Target, the PH domain of mouse diacylglycerol kinase delta: TILKEGMLTKQNNSFQRSKRRYFKLRGRTLYYAKTAKSIIFDEVDLTDASVAESSTKNVNNSFTVITPCRKLILCADNRKEMEDWIAALKTVQN

Starting design, an 81-residue minibinder: SRRERIRRLLRIVIRGLREGDPERIVEALRILRALVDEGTRRVINLAIEYARRGDDEIVWEALYALETRLGIDIDELIREQ

Here is the predicted structure of the unmutated complex.
Amino acid sequence: TILKEGMLTKQNNSFQRSKRRYFKLRGRTLYYAKTAKSIIFDEVDLTDASVAESSTKNVNNSFTVITPCRKLILCADNRKEMEDWIAALKTVQN
Amino acid sequence: SRRERIRRLLRIVIRGLREGDPERIVEALRILRALVDEGTRRVINLAIEYARRGDDEIVWEALYALETRLGIDIDELIREQ
């Protein structure tokens, strides 16, 4: 069962480029790909993850997902969507 | 450096996709697979399988799925060629 899905802006390590990606939260795994119809999704295991609103200046509605292996900086289209994503992610990280 | 090796291998994959050269794609991906962790190898294995089928669009999807795992920007690599 998909707990939440939709487009988010993902910030790569490169400071200059942000990318729109389709995200899907199912079970304890966050999936993403270029489109909802993509065949191959990256999988981010949320075991031991932490999720928090980001304090990055100049980037609105941003939150960070940190796992032992990776750090994702994600931006929602508005504050409500950001809060909804954070809430959904927090329900599965425990 | 390991990062430079990974970027060079990905440029070879991108060139193989542009030129329709699945053997070059698979060869570069096999070398890349040896440099990465198990979770990343899963994505590379899928890329190899689809490259052998000639499903270049899905190989592109695999490259984009590798970005956060490898700390790379595929669009940047494309622009540099």

The site on the target comprised strand residues Lys10, Lys19, Arg21, Tyr32, Asp42, Glu43, Arg70 and Leu72, together with loops carrying Asn12, Asn13, Arg17, Lys34 and Lys37 through Phe41. The starting binder met it mainly with helix 4, assisted by helix 3, helix 5 and the loop preceding helix 5. All structures and outcomes here were computed, and none was tested experimentally. Each design was compared with the parent, meaning the best binder up to that point.

In the first design, Glu67→Asn was predicted to weaken binding greatly, and the starting sequence remained the parent. Glu67, on binder helix 4, had formed salt bridges with the target's Lys10 and Arg21, whereas the variant could not be placed reliably on the target. Asparagine is shorter and neutral, so it probably lacked the reach and charge to hold these basic residues.

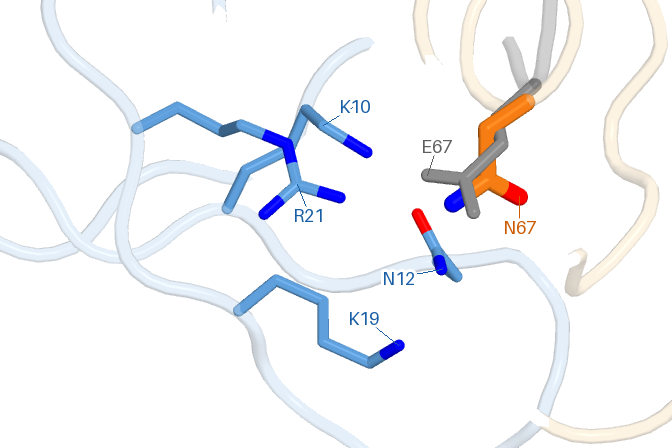
Glu67→Asn laid onto the parent's pose near target Lys10, Asn12, Lys19 and Arg21, with the old side chain gray, the new one orange and target residues blue. Dashes in these pictures mark polar contacts in a single prediction; the description keeps to bonds found in a majority of the models.

The Tyr50→Glu form of the binder was predicted to grip the target far less tightly and was discarded. Tyr50, on helix 3, had only grazed target Ile39 and Ile40, yet its replacement left no dependable binding mode. So light a contact hardly explains the loss, although a charge beside two hydrophobic side chains may have been costly.

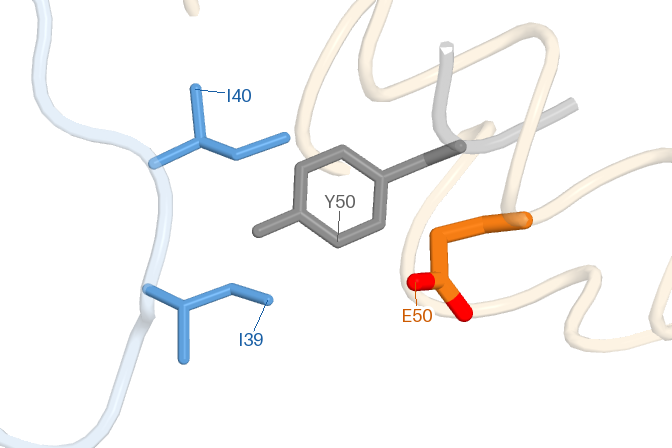
Tyr50→Glu with target Ile39 and Ile40.

Thr68→Asp was a predicted gain for binding and became the parent. Thr68, on helix 4, had rested against target Lys10 and hydrogen-bonded to target Tyr32, Asp42 and Arg70. Aspartate exchanged these contacts for salt bridges with Lys10 and Arg70, suggesting that a full negative charge suited this spot better than a hydroxyl. Nearby, binder Glu67 switched from target Lys10 to Lys19, and binder Asp73 gained a salt bridge with target Arg17.

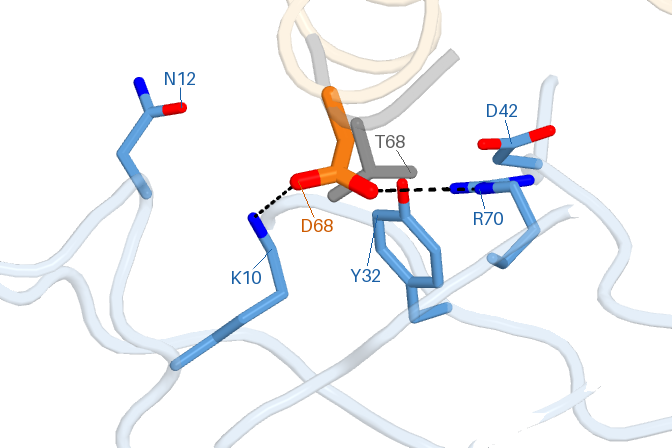
Thr68→Asp with target Lys10, Asn12, Tyr32, Asp42 and Arg70.

Together, Glu61→Trp and Ala65→Leu sharply weakened predicted binding and were not kept. On helix 4, Glu61 had lain against target Ser38 and Ile39 and hydrogen-bonded to the backbone of Ile39 and Ile40, while Ala65 had lightly touched target Tyr32, Ile40 and Asp42. No reliable complex emerged. Tryptophan cannot accept hydrogen bonds as a carboxylate does, and leucine may have been too bulky, but the two effects were not separable.

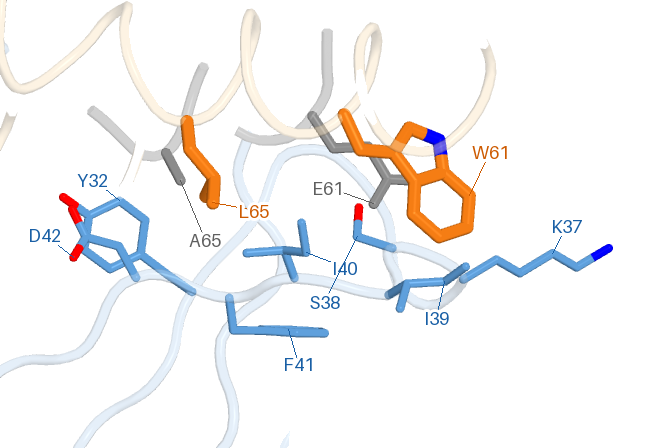
Glu61→Trp and Ala65→Leu with target Tyr32 and Lys37 through Asp42.

The form carrying the loop edits Asp37→Gly, Gly71→Asn and Ile72→Val was predicted to grip more tightly and became the parent. Position 37 made no lasting target contact before or after. Asn71 added a hydrogen bond to target Ser14 where glycine had offered none, and the light touch at position 72 moved from target Asn12 to Phe15. Binder Asp68 gained a hydrogen bond to target Tyr32 but came close to the like-charged target Asp42, and binder Arg42 lost a hydrogen bond to the backbone of target Phe41. The new polar contacts may have helped, though no single edit could be credited.

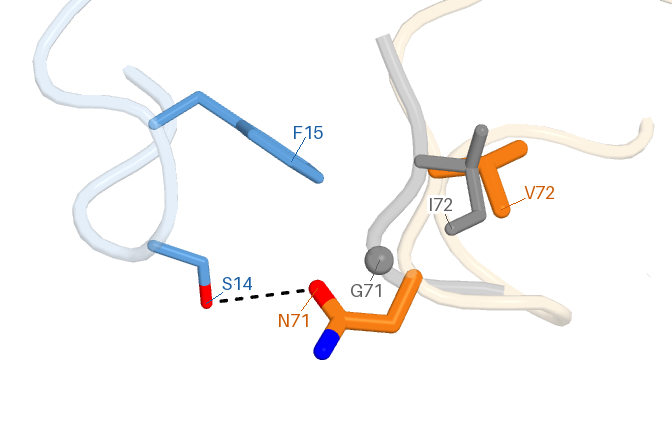
Gly71→Asn and Ile72→Val with target Ser14 and Phe15.

The pair Arg41→Gln and Arg42→Gln, on helix 3, was a gain for modelled binding and was carried forward as the parent. Binder Arg42 gave up its salt bridge with target Glu43, and neither glutamine made steady contact with the target. Binder Asp68, however, now packed against target Tyr32 and Arg70. Removing two positive charges may have eased the approach to a site rich in lysine and arginine.

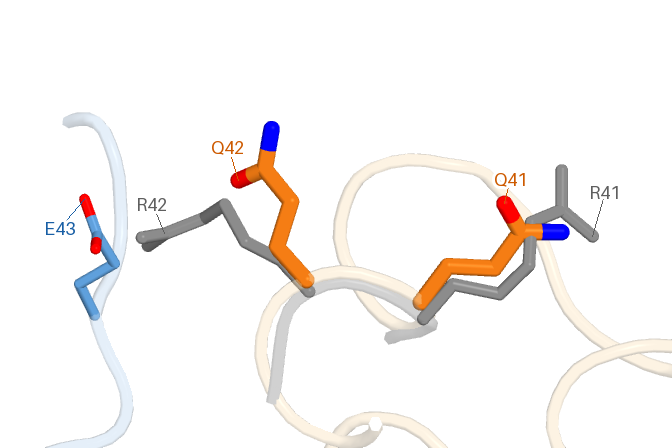
Arg42→Gln and Arg41→Gln with target Glu43.

Ile12→Glu, Ile31→Glu and Leu46→Lys together weakened predicted binding, so the parent stood. Positions 12 and 31, on helices 1 and 2, had no steady target contact in either form. Leu46, on helix 3, had packed against target Ile40, which lysine only brushed. Binder Asp68 also lost its packing with target Tyr32 and Arg70, as did binder Arg69 with target Asp42. Poorer hydrophobic cover of Ile40 was one plausible cause.

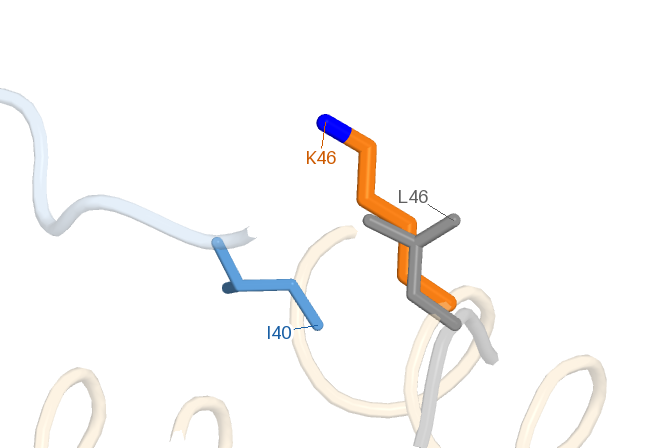
Leu46→Lys with target Ile40.

The form with Ile12→Glu and Ala65→Val was expected to hold the target much less tightly and was dropped. Position 12 again stayed clear of the interface. Ala65 had packed against target Asp42, and valine reached target Ile40 as well. However, binder Ala62, Asp68 and Arg69 lost their packing against target Ile40, Arg70 and Asp42, respectively. The branched side chain may have propped helix 4 away from the surface.

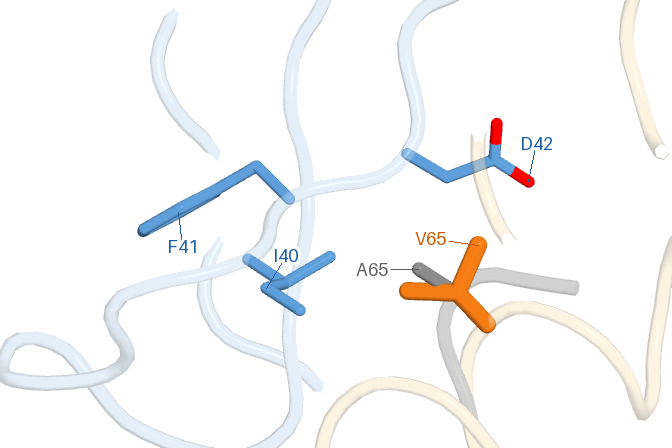
Ala65→Val with target Ile40, Phe41 and Asp42.

Combining Leu46→Lys, Asp56→Pro and Ala62→Leu was a large predicted loss for binding, and the parent was retained. Leu46 and Ala62 had both packed against target Ile40, while Asp56, on helix 4, had no steady target contact. The variant's position on the target was uncertain. Altering two partners of Ile40 and putting proline into a helix offered several explanations, which this design could not distinguish.

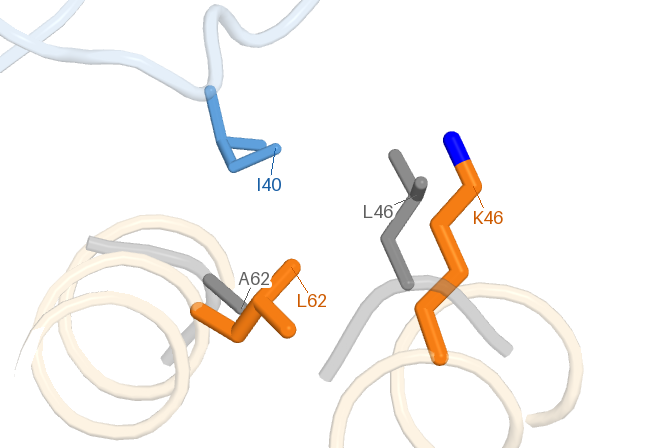
Ala62→Leu and Leu46→Lys with target Ile40.

Ile31→Glu with Ala65→Val was predicted to weaken binding severely and was not adopted. Position 31 remained out of contact. Valine touched target Ile40 and Phe41 in addition to Asp42, but binder Ala62 lost target Ile40, and binder Asp68 no longer packed against target Tyr32 and Arg70. Added contact at position 65 again appeared to come at its neighbours' expense.

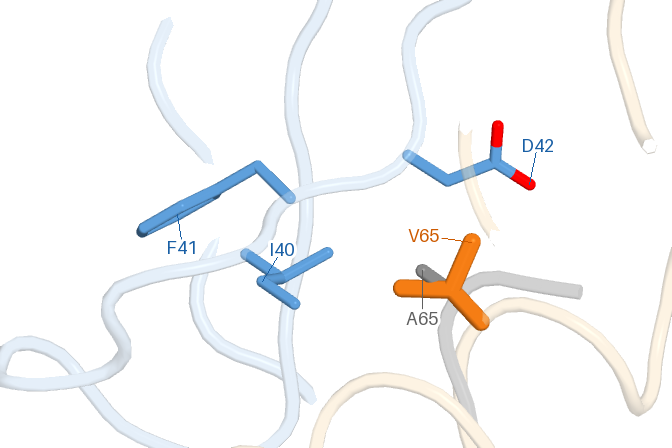
Ala65→Val with target Ile40, Phe41 and Asp42.

The form bearing Asp55→Asn and Ala62→Leu had a far looser predicted grip and was set aside. Asp55, in a binder loop, had made no steady target contact, whereas Ala62 had sat against target Ile40. With no trustworthy complex to inspect, crowding by leucine was the likelier explanation but remained an inference.

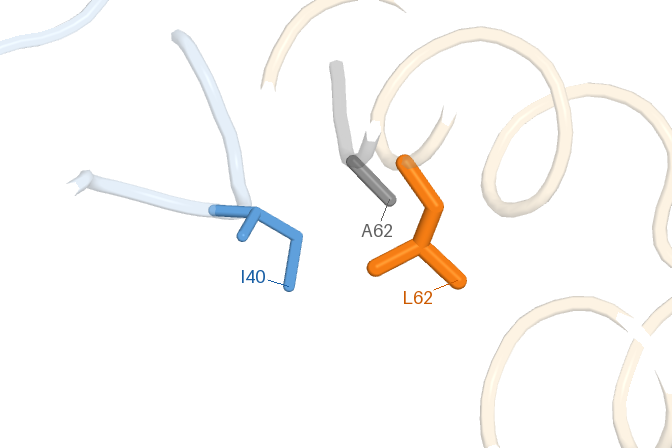
Ala62→Leu with target Ile40.

On its own, Leu46→Lys was a loss for predicted binding, and the parent was unchanged. Packing against target Ile40 dwindled to a light touch, and binder Arg69 lost its packing with target Asp42. This edit therefore sufficed to impair the modelled interface, probably because a flexible, charged side chain covers isoleucine less well than leucine does.

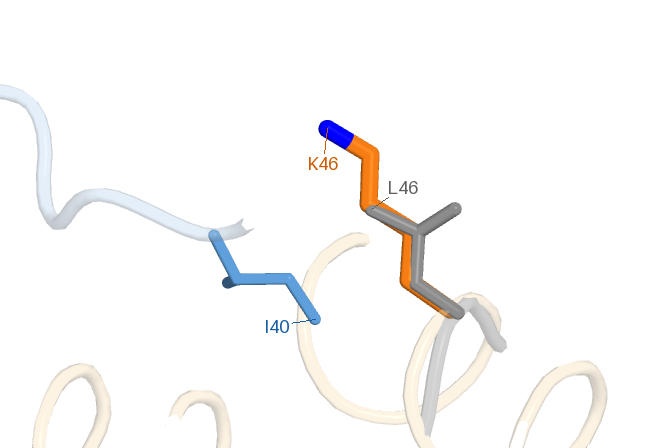
Leu46→Lys with target Ile40.

Leu46→Lys together with Ala65→Val greatly weakened computed binding and was rejected. Lysine again only grazed target Ile40, while valine kept alanine's contact with target Asp42. Binder Tyr50 gained packing with target Ile39, and binder Asn71 a hydrogen bond to target Ser14. However, binder Glu61 lost its packing with Ile39, and binder Asp68 its hydrogen bond and packing with target Tyr32. The loss exceeded that of Leu46→Lys alone, implicating valine.

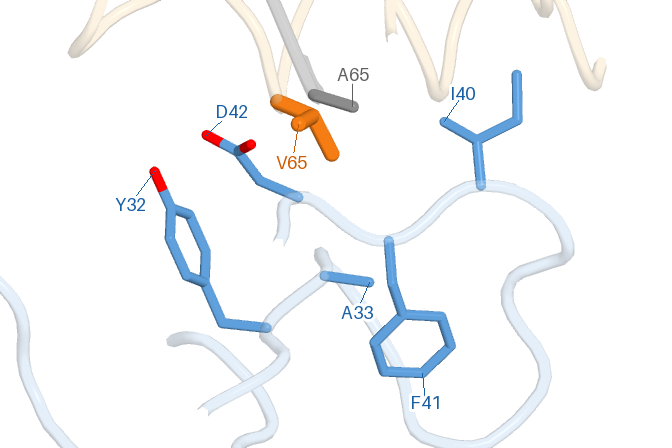
Ala65→Val with target Tyr32, Ala33, Ile40, Phe41 and Asp42.

The form with Arg18→Lys, Gln42→Arg and Leu46→Lys was predicted to grip far less tightly and was not retained. Position 18, on helix 1, made no steady target contact, and the restored Arg42 did not recover its salt bridge with target Glu43. Lys46 made only slight contact with target Ile40, and binder Asp68 lost its packing with target Tyr32 and Arg70. Unpaired positive charge at position 42 may have deepened the loss, though Arg18→Lys could not be excluded.

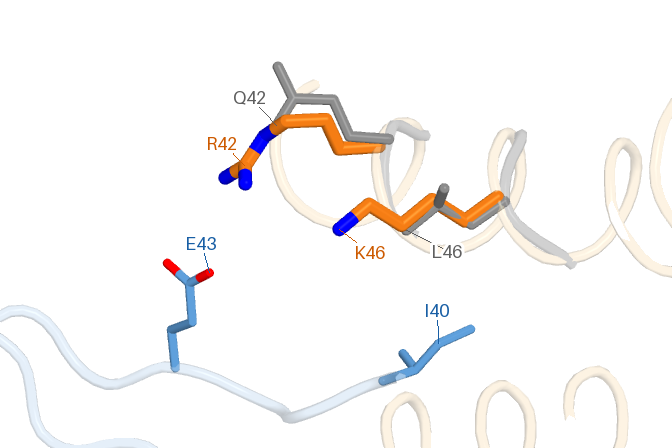
Leu46→Lys and Gln42→Arg with target Ile40 and Glu43.

Glu61→Val with Ala62→Ile amounted to a large predicted loss for binding, leaving the parent in place. The variant had no well-defined placement. Valine cannot reproduce the hydrogen bonds from Glu61 to the backbone of target Ile39 and Ile40, and isoleucine added bulk where Ala62 had met target Ile40. Either could have been responsible.

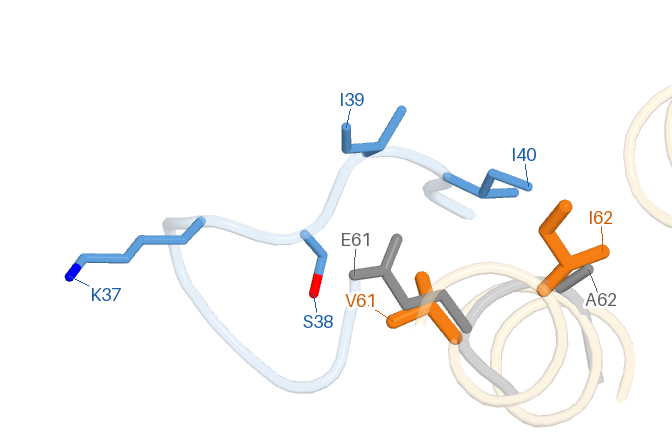
Glu61→Val and Ala62→Ile laid onto the parent's pose near target Lys37, Ser38, Ile39 and Ile40.

Ala62→Leu alone was predicted to weaken binding drastically and was discarded. The packing of alanine against target Ile40 gave way to an unresolved binding mode. This edit was thus enough to account for the losses in both earlier designs containing it, and it suggested that the space beside Ile40 had room for little more than a methyl group.

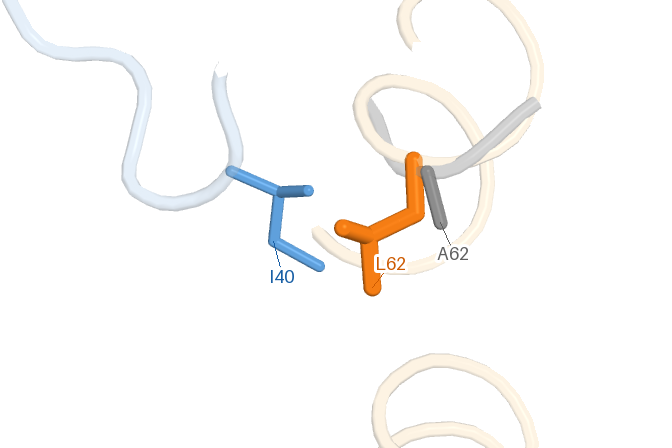
Ala62→Leu laid onto the parent's pose near target Ile40.

The best design overall carried Asp37→Gly, Arg41→Gln, Arg42→Gln, Thr68→Asp, Gly71→Asn and Ile72→Val. Its interface was modelled with confidence, and its predicted binding was far better than that of the starting design.

Final sequence: SRRERIRRLLRIVIRGLREGDPERIVEALRILRALVGEGTQQVINLAIEYARRGDDEIVWEALYALEDRLNVDIDELIREQ

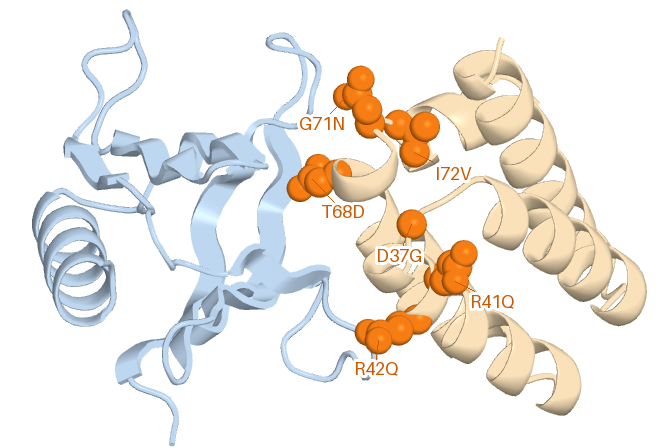
The final complex, with the target pale blue, the binder pale orange and side chains that differ from the start shown as orange spheres.

The predictions favored a binder that presents acidic side chains to the target's basic residues. In the final complex, binder Glu67 paired with target Arg21, binder Asp73 and Asp75 with target Lys19, and binder Asp68 with target Lys10 while also contacting Tyr32 and Arg70. Binder Arg69 paired with target Asp42, and binder Asn71 hydrogen-bonded to target Asn13. Around target Ile39 and Ile40, the favored arrangement was hydrophobic cover from binder Leu46 and Ile58, a carboxylate at position 61 to bind the backbone, and small alanines at positions 62 and 65, although positions 61 and 65 were edited only in combinations and position 58 not at all. The predictions argued against enlarging either alanine, losing the acid at position 67, placing charge at positions 46 or 50 and, less certainly, keeping arginines at positions 41 and 42.